Student: The target is an SMI1/KNR4 family protein.

Target sequence: MSVIEDLWREFRLPIRNALHFRDGRSYDVVIDPDSPSGLRVRDSFDLADYVASRPDWTSEVDGLASVEREDGDLLWAGDGSYGSEGFVARLQSDRTVVWAIFFTDSNPFTEIRTSGPHATFLSTSGVKITLDVDDPRV

Starting nanobody: EVQLVESGGGLVQAGGSLRLSCAASGFRVSINPMGWYRQAPGKQRVVVASIDILGGTNYPDSVKGRFTISRDNAKNTVYLQMNSLKPEDTAVYYCAKLRLRNNSVTHWGQGTQVTVSS

This is the structural model for those sequences.
Amino acid sequence: MSVIEDLWREFRLPIRNALHFRDGRSYDVVIDPDSPSGLRVRDSFDLADYVASRPDWTSEVDGLASVEREDGDLLWAGDGSYGSEGFVARLQSDRTVVWAIFFTDSNPFTEIRTSGPHATFLSTSGVKITLDVDDPRV
Amino acid sequence: EVQLVESGGGLVQAGGSLRLSCAASGFRVSINPMGWYRQAPGKQRVVVASIDILGGTNYPDSVKGRFTISRDNAKNTVYLQMNSLKPEDTAVYYCAKLRLRNNSVTHWGQGTQVTVSS
């Protein structure tokens, strides 16, 4: 079981602007309103190493918005422990993580709009992220 | 903004029934654990029902078998059905949104008074 799967089972995400996949891959991200998606995915990093050096540097998350996909998977969006934090995620029907993105300064995400394989997530501070939910790196 | 609005309280004779409703906004009841708490005069606020995101419910012994928590995801509403009411059930009843991880209360409703006469 990957580090991100362990954390998500406890409804926690690492405090870092990052995209995490179920298989253990993690990538730094930057909110970029000038890009078409609103997001730039940067270099990968070792999440296990990051968590080991900062074992308490995680945020508790709660869901504020959800959409059920035709395939039975879920899109969730919500908040972290601090008011500036937010997350977006794709989950299996049993609520296990497929991928999750945490943002330290987005504010909570409260709205999800879907169109085909894409979803747009909106935060209370006006952050807008449009992702291919099958692979949010593209 | 997260808001919880309770309704359905009132005066009822012992042995009677009431159904409380909690209309939620700003979040989905389907993906958050929810609870009902009560506070009798001069007492601490205590849980009387909870429901998790998988539909599992919990009740203290004082109300088990008499109270039932449920939710209607389409209406974004949580209910507390109270049967076989006793004078000791007299209290202000509060709806609560709970944190996923540990069921601590993140938000409270304003409360609705339930008074059970003998």

Tutor: Every structure here is predicted, and every binding outcome is computed from the modelled interface rather than measured.

Student: Numbering sequentially along each chain, what does L100V/N102Y do in the nanobody's CDR3?

Tutor: The starting design has no reliable pose, so what L100 and N102 touch is unknown. This mutant is predicted to bind about as tightly, and the start remains the running best. A smaller aliphatic side chain and an added ring leave the placement just as uncertain.

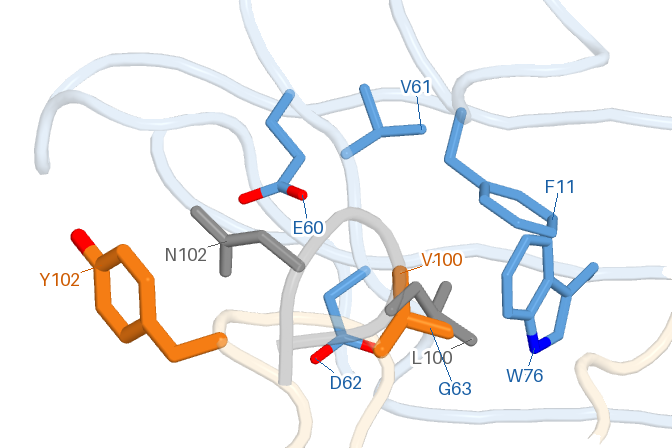
L100V/N102Y, with old side chains gray, new ones orange, and target residues including F11, D62 and W76 blue. The close-ups each come from a single predicted structure, whose polar contacts are dashed; the text follows the consensus of the predictions, so the two can differ.

Student: What about I31Y, in CDR1?

Tutor: I31's partners are likewise unknown. The mutation is predicted to weaken binding. Tyrosine is bulkier and more polar than isoleucine, but there are no trustworthy contacts to show whether either matters.

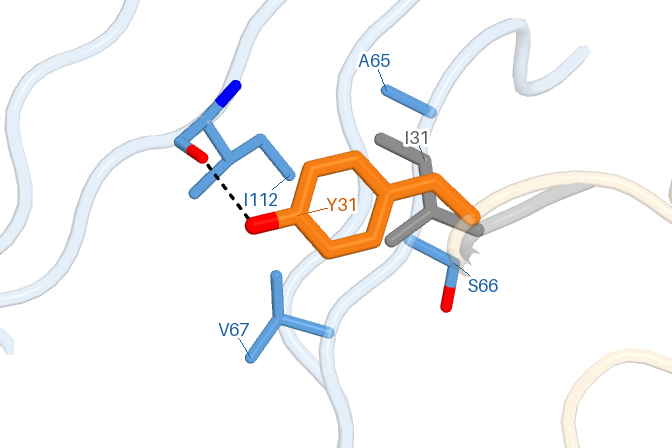
I31Y near target A65, S66 and V67, with the old binder overlaid on the new pose.

Student: L100F makes the CDR3 leucine aromatic. How does it fare?

Tutor: It is predicted to bind more weakly than the start. Both residues are hydrophobic, so shape may be the issue, though the pose is too doubtful to confirm that.

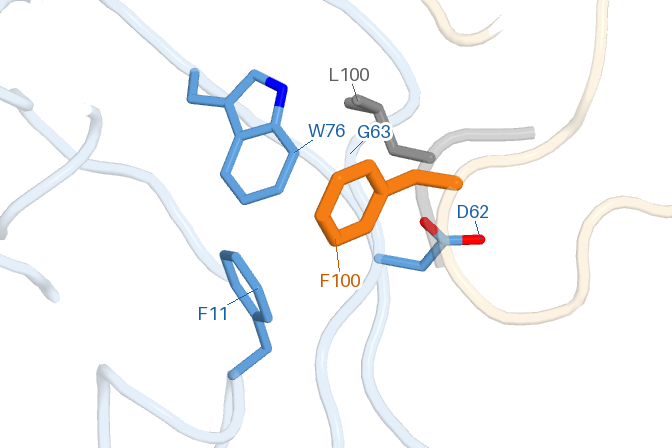
L100F near target F11, D62 and W76, with the old binder superimposed on the new pose.

Student: And I31V/L100F, which pairs that ring with a shorter CDR1 side chain?

Tutor: The pair is predicted to impair binding, again without a dependable pose. Trimming a carbon from position 31 does not make up for the phenylalanine.

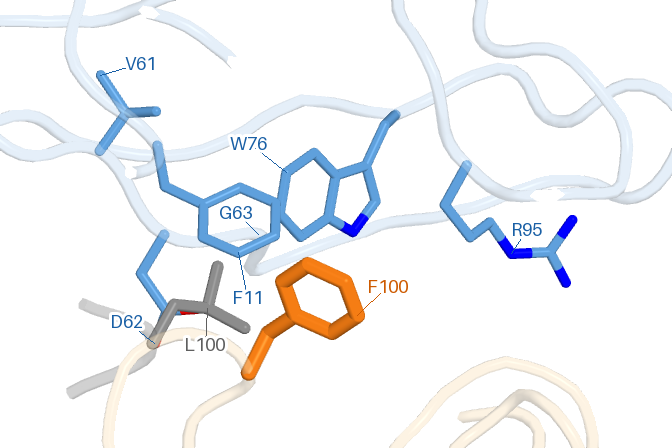
L100F from I31V/L100F, with target F11, W76 and R95.

Student: F27W/N32S enlarges one CDR1 residue and shrinks another. What happens?

Tutor: This mutant is predicted to bind more weakly. Neither the old nor the new side chains can be placed against the target, so either mutation could be responsible.

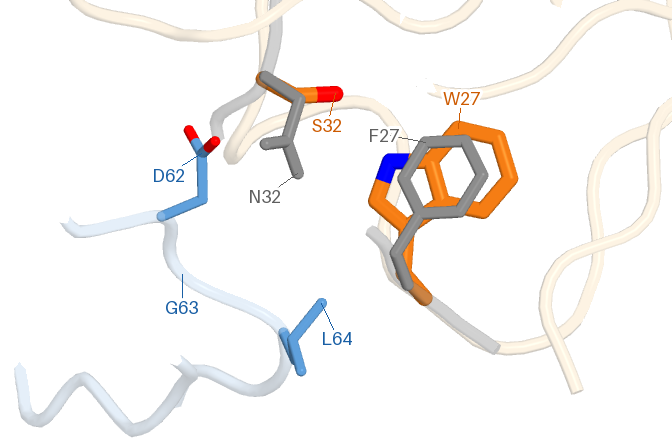
F27W/N32S beside target D62, G63 and L64.

Student: What does I31F do?

Tutor: It is predicted to weaken binding. Phenylalanine lacks tyrosine's hydroxyl yet also loses ground, which suggests polarity is not the whole problem at 31. Its contacts remain unresolved.

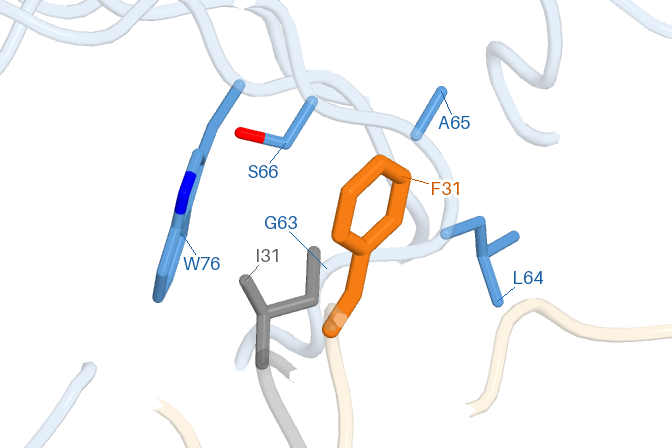
I31F with target G63, S66 and W76.

Student: How about N32D/L54D, putting acids in CDR1 and CDR2?

Tutor: Together they are predicted to impair binding. Aspartate is costly to bury without a partner, but this mutant's placement is too uncertain to show whether that applies.

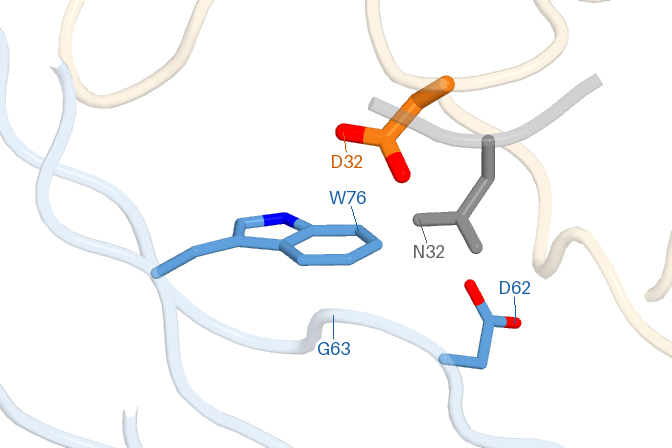
N32D beside target D62, G63 and W76.

Student: And K97Y, at the base of CDR3?

Tutor: The mutant is predicted to bind more weakly. Losing a positive charge could matter against this acidic target, although that is an inference from chemistry alone.

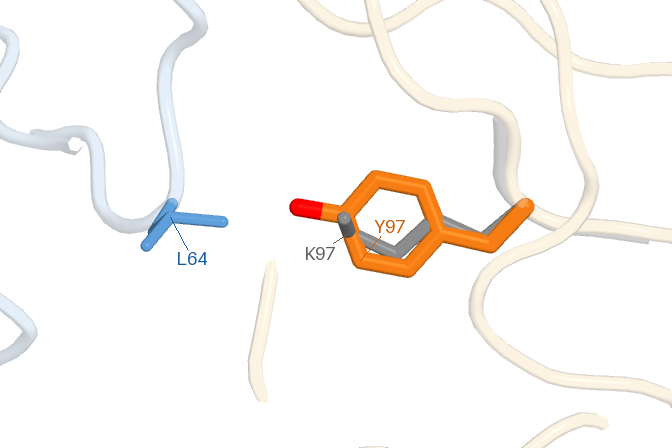
K97Y near target L64, with the old binder overlaid on the new pose.

Student: L100G removes the leucine side chain entirely. What follows?

Tutor: It is predicted to weaken binding. No credible pose emerges, but glycine gives up hydrophobic surface and may loosen CDR3.

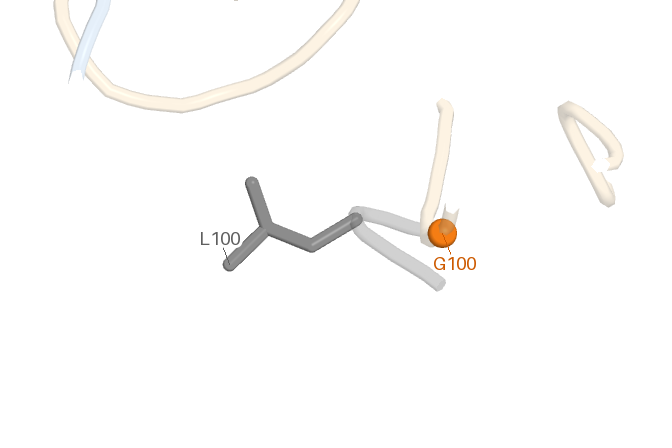
L100G, with the old binder superimposed on the new pose and no target residue near enough to draw.

Student: What about the isomer, L100I?

Tutor: That is predicted to impair binding. Isoleucine branches closer to the backbone, but so does valine, which is tolerated alongside N102Y. Without reliable contacts, the difference goes unexplained.

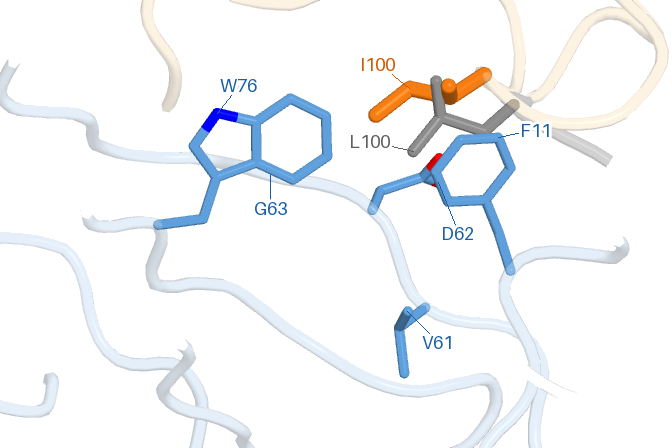
L100I with target F11, D62 and W76.

Student: I31R/R99I adds an arginine to CDR1 and removes one from CDR3. How does it compare?

Tutor: It is predicted to bind more weakly than the start. Net charge is unchanged, so where the charged and hydrophobic groups sit may matter, though their partners cannot be identified.

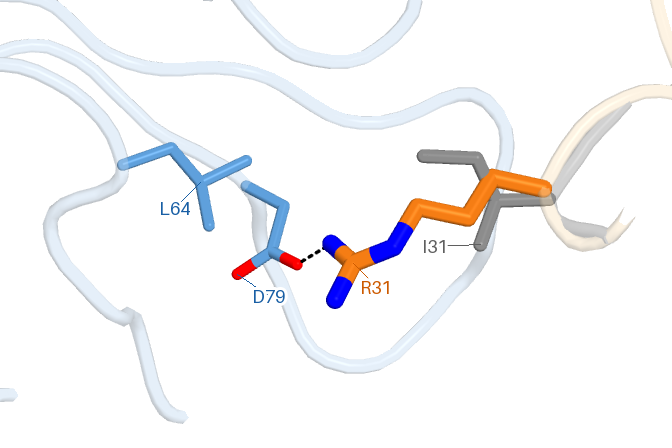
I31R near target L64 and D79, with the old binder overlaid on the new pose.

Student: And N32Y/I53F, with rings in CDR1 and CDR2?

Tutor: The combination is predicted to weaken binding. Crowding is plausible, but the unsettled pose cannot implicate either ring.

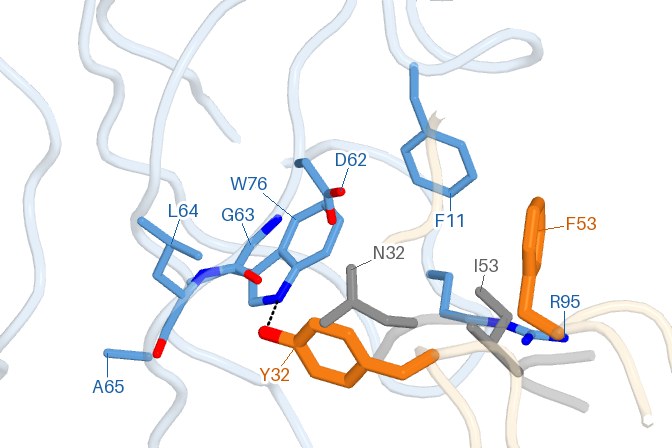
N32Y/I53F with target residues including G63, W76 and R95.

Student: What does R28L/L100F do?

Tutor: The partners of CDR1's R28 are unknown too. This mutant is predicted to impair binding and has no clear placement. Since L100F is unfavorable alone, the result says little about leucine at 28.

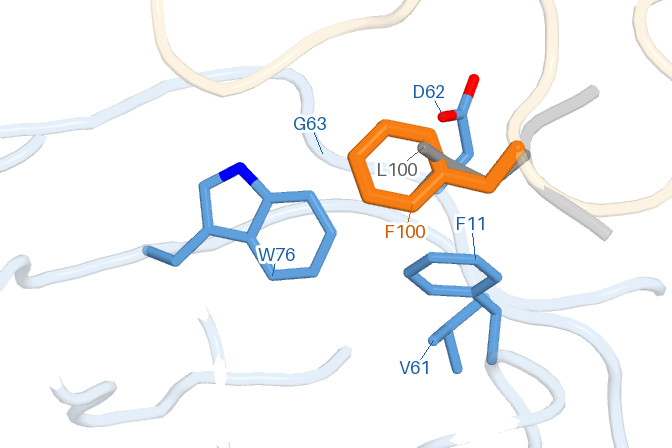
L100F from R28L/L100F, with target F11, D62 and W76.

Student: R99P/R101K replaces both CDR3 arginines. What is the result?

Tutor: It is predicted to bind more weakly. Proline removes a charge and restricts the backbone, while lysine keeps a charge but offers fewer hydrogen bonds. The model is too uncertain to separate those effects.

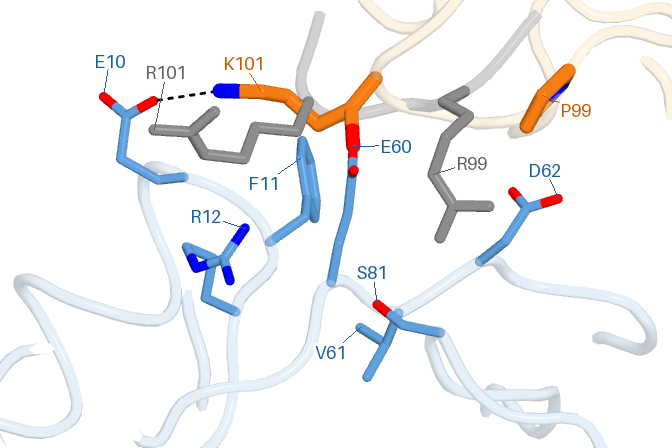
R99P/R101K with target E10, R12, E60 and D62.

Student: How does I31L fare?

Tutor: It is predicted to weaken binding, so the start is still the running best. No dependable contacts explain this, but with leucine and both aromatics falling short, position 31 may prefer isoleucine's particular shape.

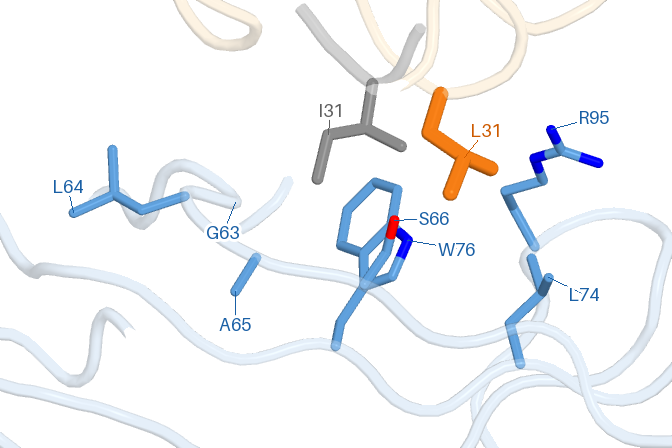
I31L with target G63, S66, L74 and W76.

Student: And R28I?

Tutor: It replaces the CDR1 arginine, whose contacts are undefined, with a branched hydrophobic residue. The mutant is predicted to bind far more tightly and becomes the running best. There is now a credible pose, in which binder I28 rests against target A65 and forms a backbone-to-backbone hydrogen bond with target L64.

A compact nonpolar side chain probably suits alanine's methyl group better than a long charged one, letting the backbones meet. Leucine might offer something similar, masked by L100F in the earlier pair, but no mutant isolates it.

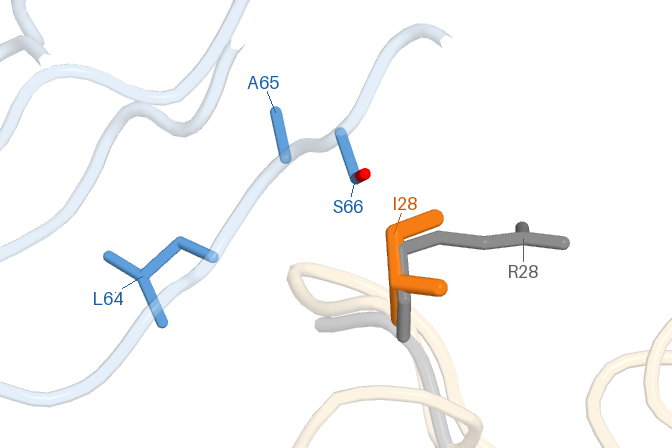
R28I beside target L64, A65 and S66.

Student: With R28I carried forward, what does N32D/L54D do?

Tutor: In the running best, binder N32 hydrogen-bonds to the backbone of target G63, and binder L54 only grazes target R95. The pair is predicted to impair binding and is not kept.

Binder D54 forms a salt bridge with target R95, but binder D32 sits near the like charge of target D62. The pose shifts, and binder I28 gains contact with target S66 and V67, including a backbone hydrogen bond to S66. Meanwhile, binder I31 leaves target G63, binder K97 loses its salt bridge to target D62, and binder R99 stops packing against target E60. Repulsion and the lost hydrogen bond at 32 probably outweigh the gains, though neither mutation appears alone.

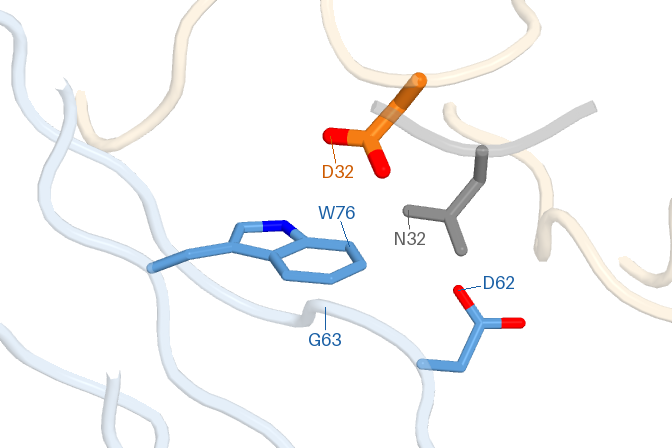
N32D in the R28I background, with target D62, G63 and W76.

Student: What about I28P/G56S?

Tutor: Binder I28 has its backbone hydrogen bond to target L64 and its contact with A65, while G56, in CDR2, makes no consistent contact. This mutant is predicted to strengthen binding greatly and becomes the running best.

Binder P28 gives up the hydrogen bond but nestles against both target L64 and A65. Binder S56 finds no lasting partner, and binder R99 loses its packing against target E60. Proline's ring may fit this nonpolar patch while stiffening CDR1 in a useful shape. Serine could also act indirectly on CDR2, so the credit belongs to the pair.

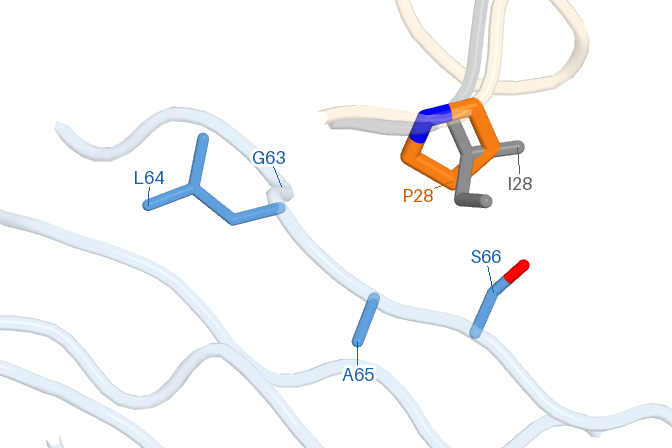
I28P beside target G63, L64, A65 and S66.

Student: Which design is best overall?

Tutor: The one that differs from the start by R28P/G56S. It is predicted to bind far more tightly than the start, with a moderately confident modelled interface.

Final sequence: EVQLVESGGGLVQAGGSLRLSCAASGFPVSINPMGWYRQAPGKQRVVVASIDILGSTNYPDSVKGRFTISRDNAKNTVYLQMNSLKPEDTAVYYCAKLRLRNNSVTHWGQGTQVTVSS

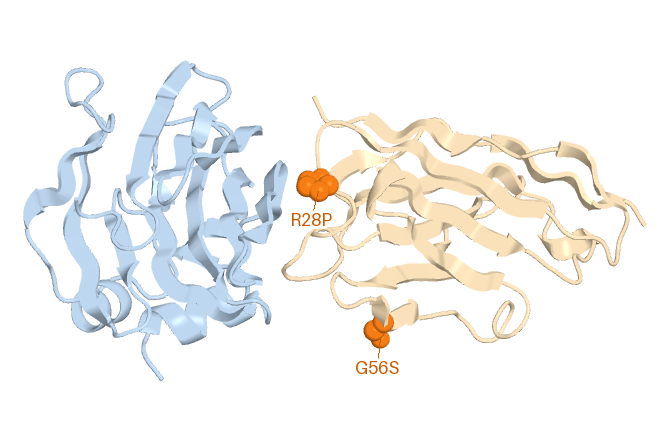
The final complex, with the target pale blue, the binder pale orange, and the side chains changed by R28P/G56S as orange spheres.

Student: So what does this target want from a binder?

Tutor: The predictions favor closely fitted nonpolar contacts beside a positively charged CDR3. In CDR1, F27 and P28 cover target L64, with P28 also reaching A65. Binder I31 lies against target G63, S66 and W76, and the neutral amide of binder N32 hydrogen-bonds to the G63 backbone. In CDR2, I53 meets target W76 and L54 meets target R95.

In CDR3, L100 fits against target F11, D62 and W76 and makes a backbone hydrogen bond to D62. Salt bridges surround it, joining binder K97 to target D62, binder R99 to target E60 and D62, and binder R101 to target E10 and E60, despite the nearby positive charge of target R12.

For the binder, the predictions therefore favor a compact nonpolar residue at 28, isoleucine at 31, leucine at 100, and retention of the basic residues at 97, 99 and 101. They disfavor arginine at 28, phenylalanine, tyrosine or leucine at 31, tyrosine at 97, and phenylalanine, glycine or isoleucine at 100. An acid at 32 also looks unfavorable, although the outcomes for positions 32, 99 and 101 come only from paired mutations.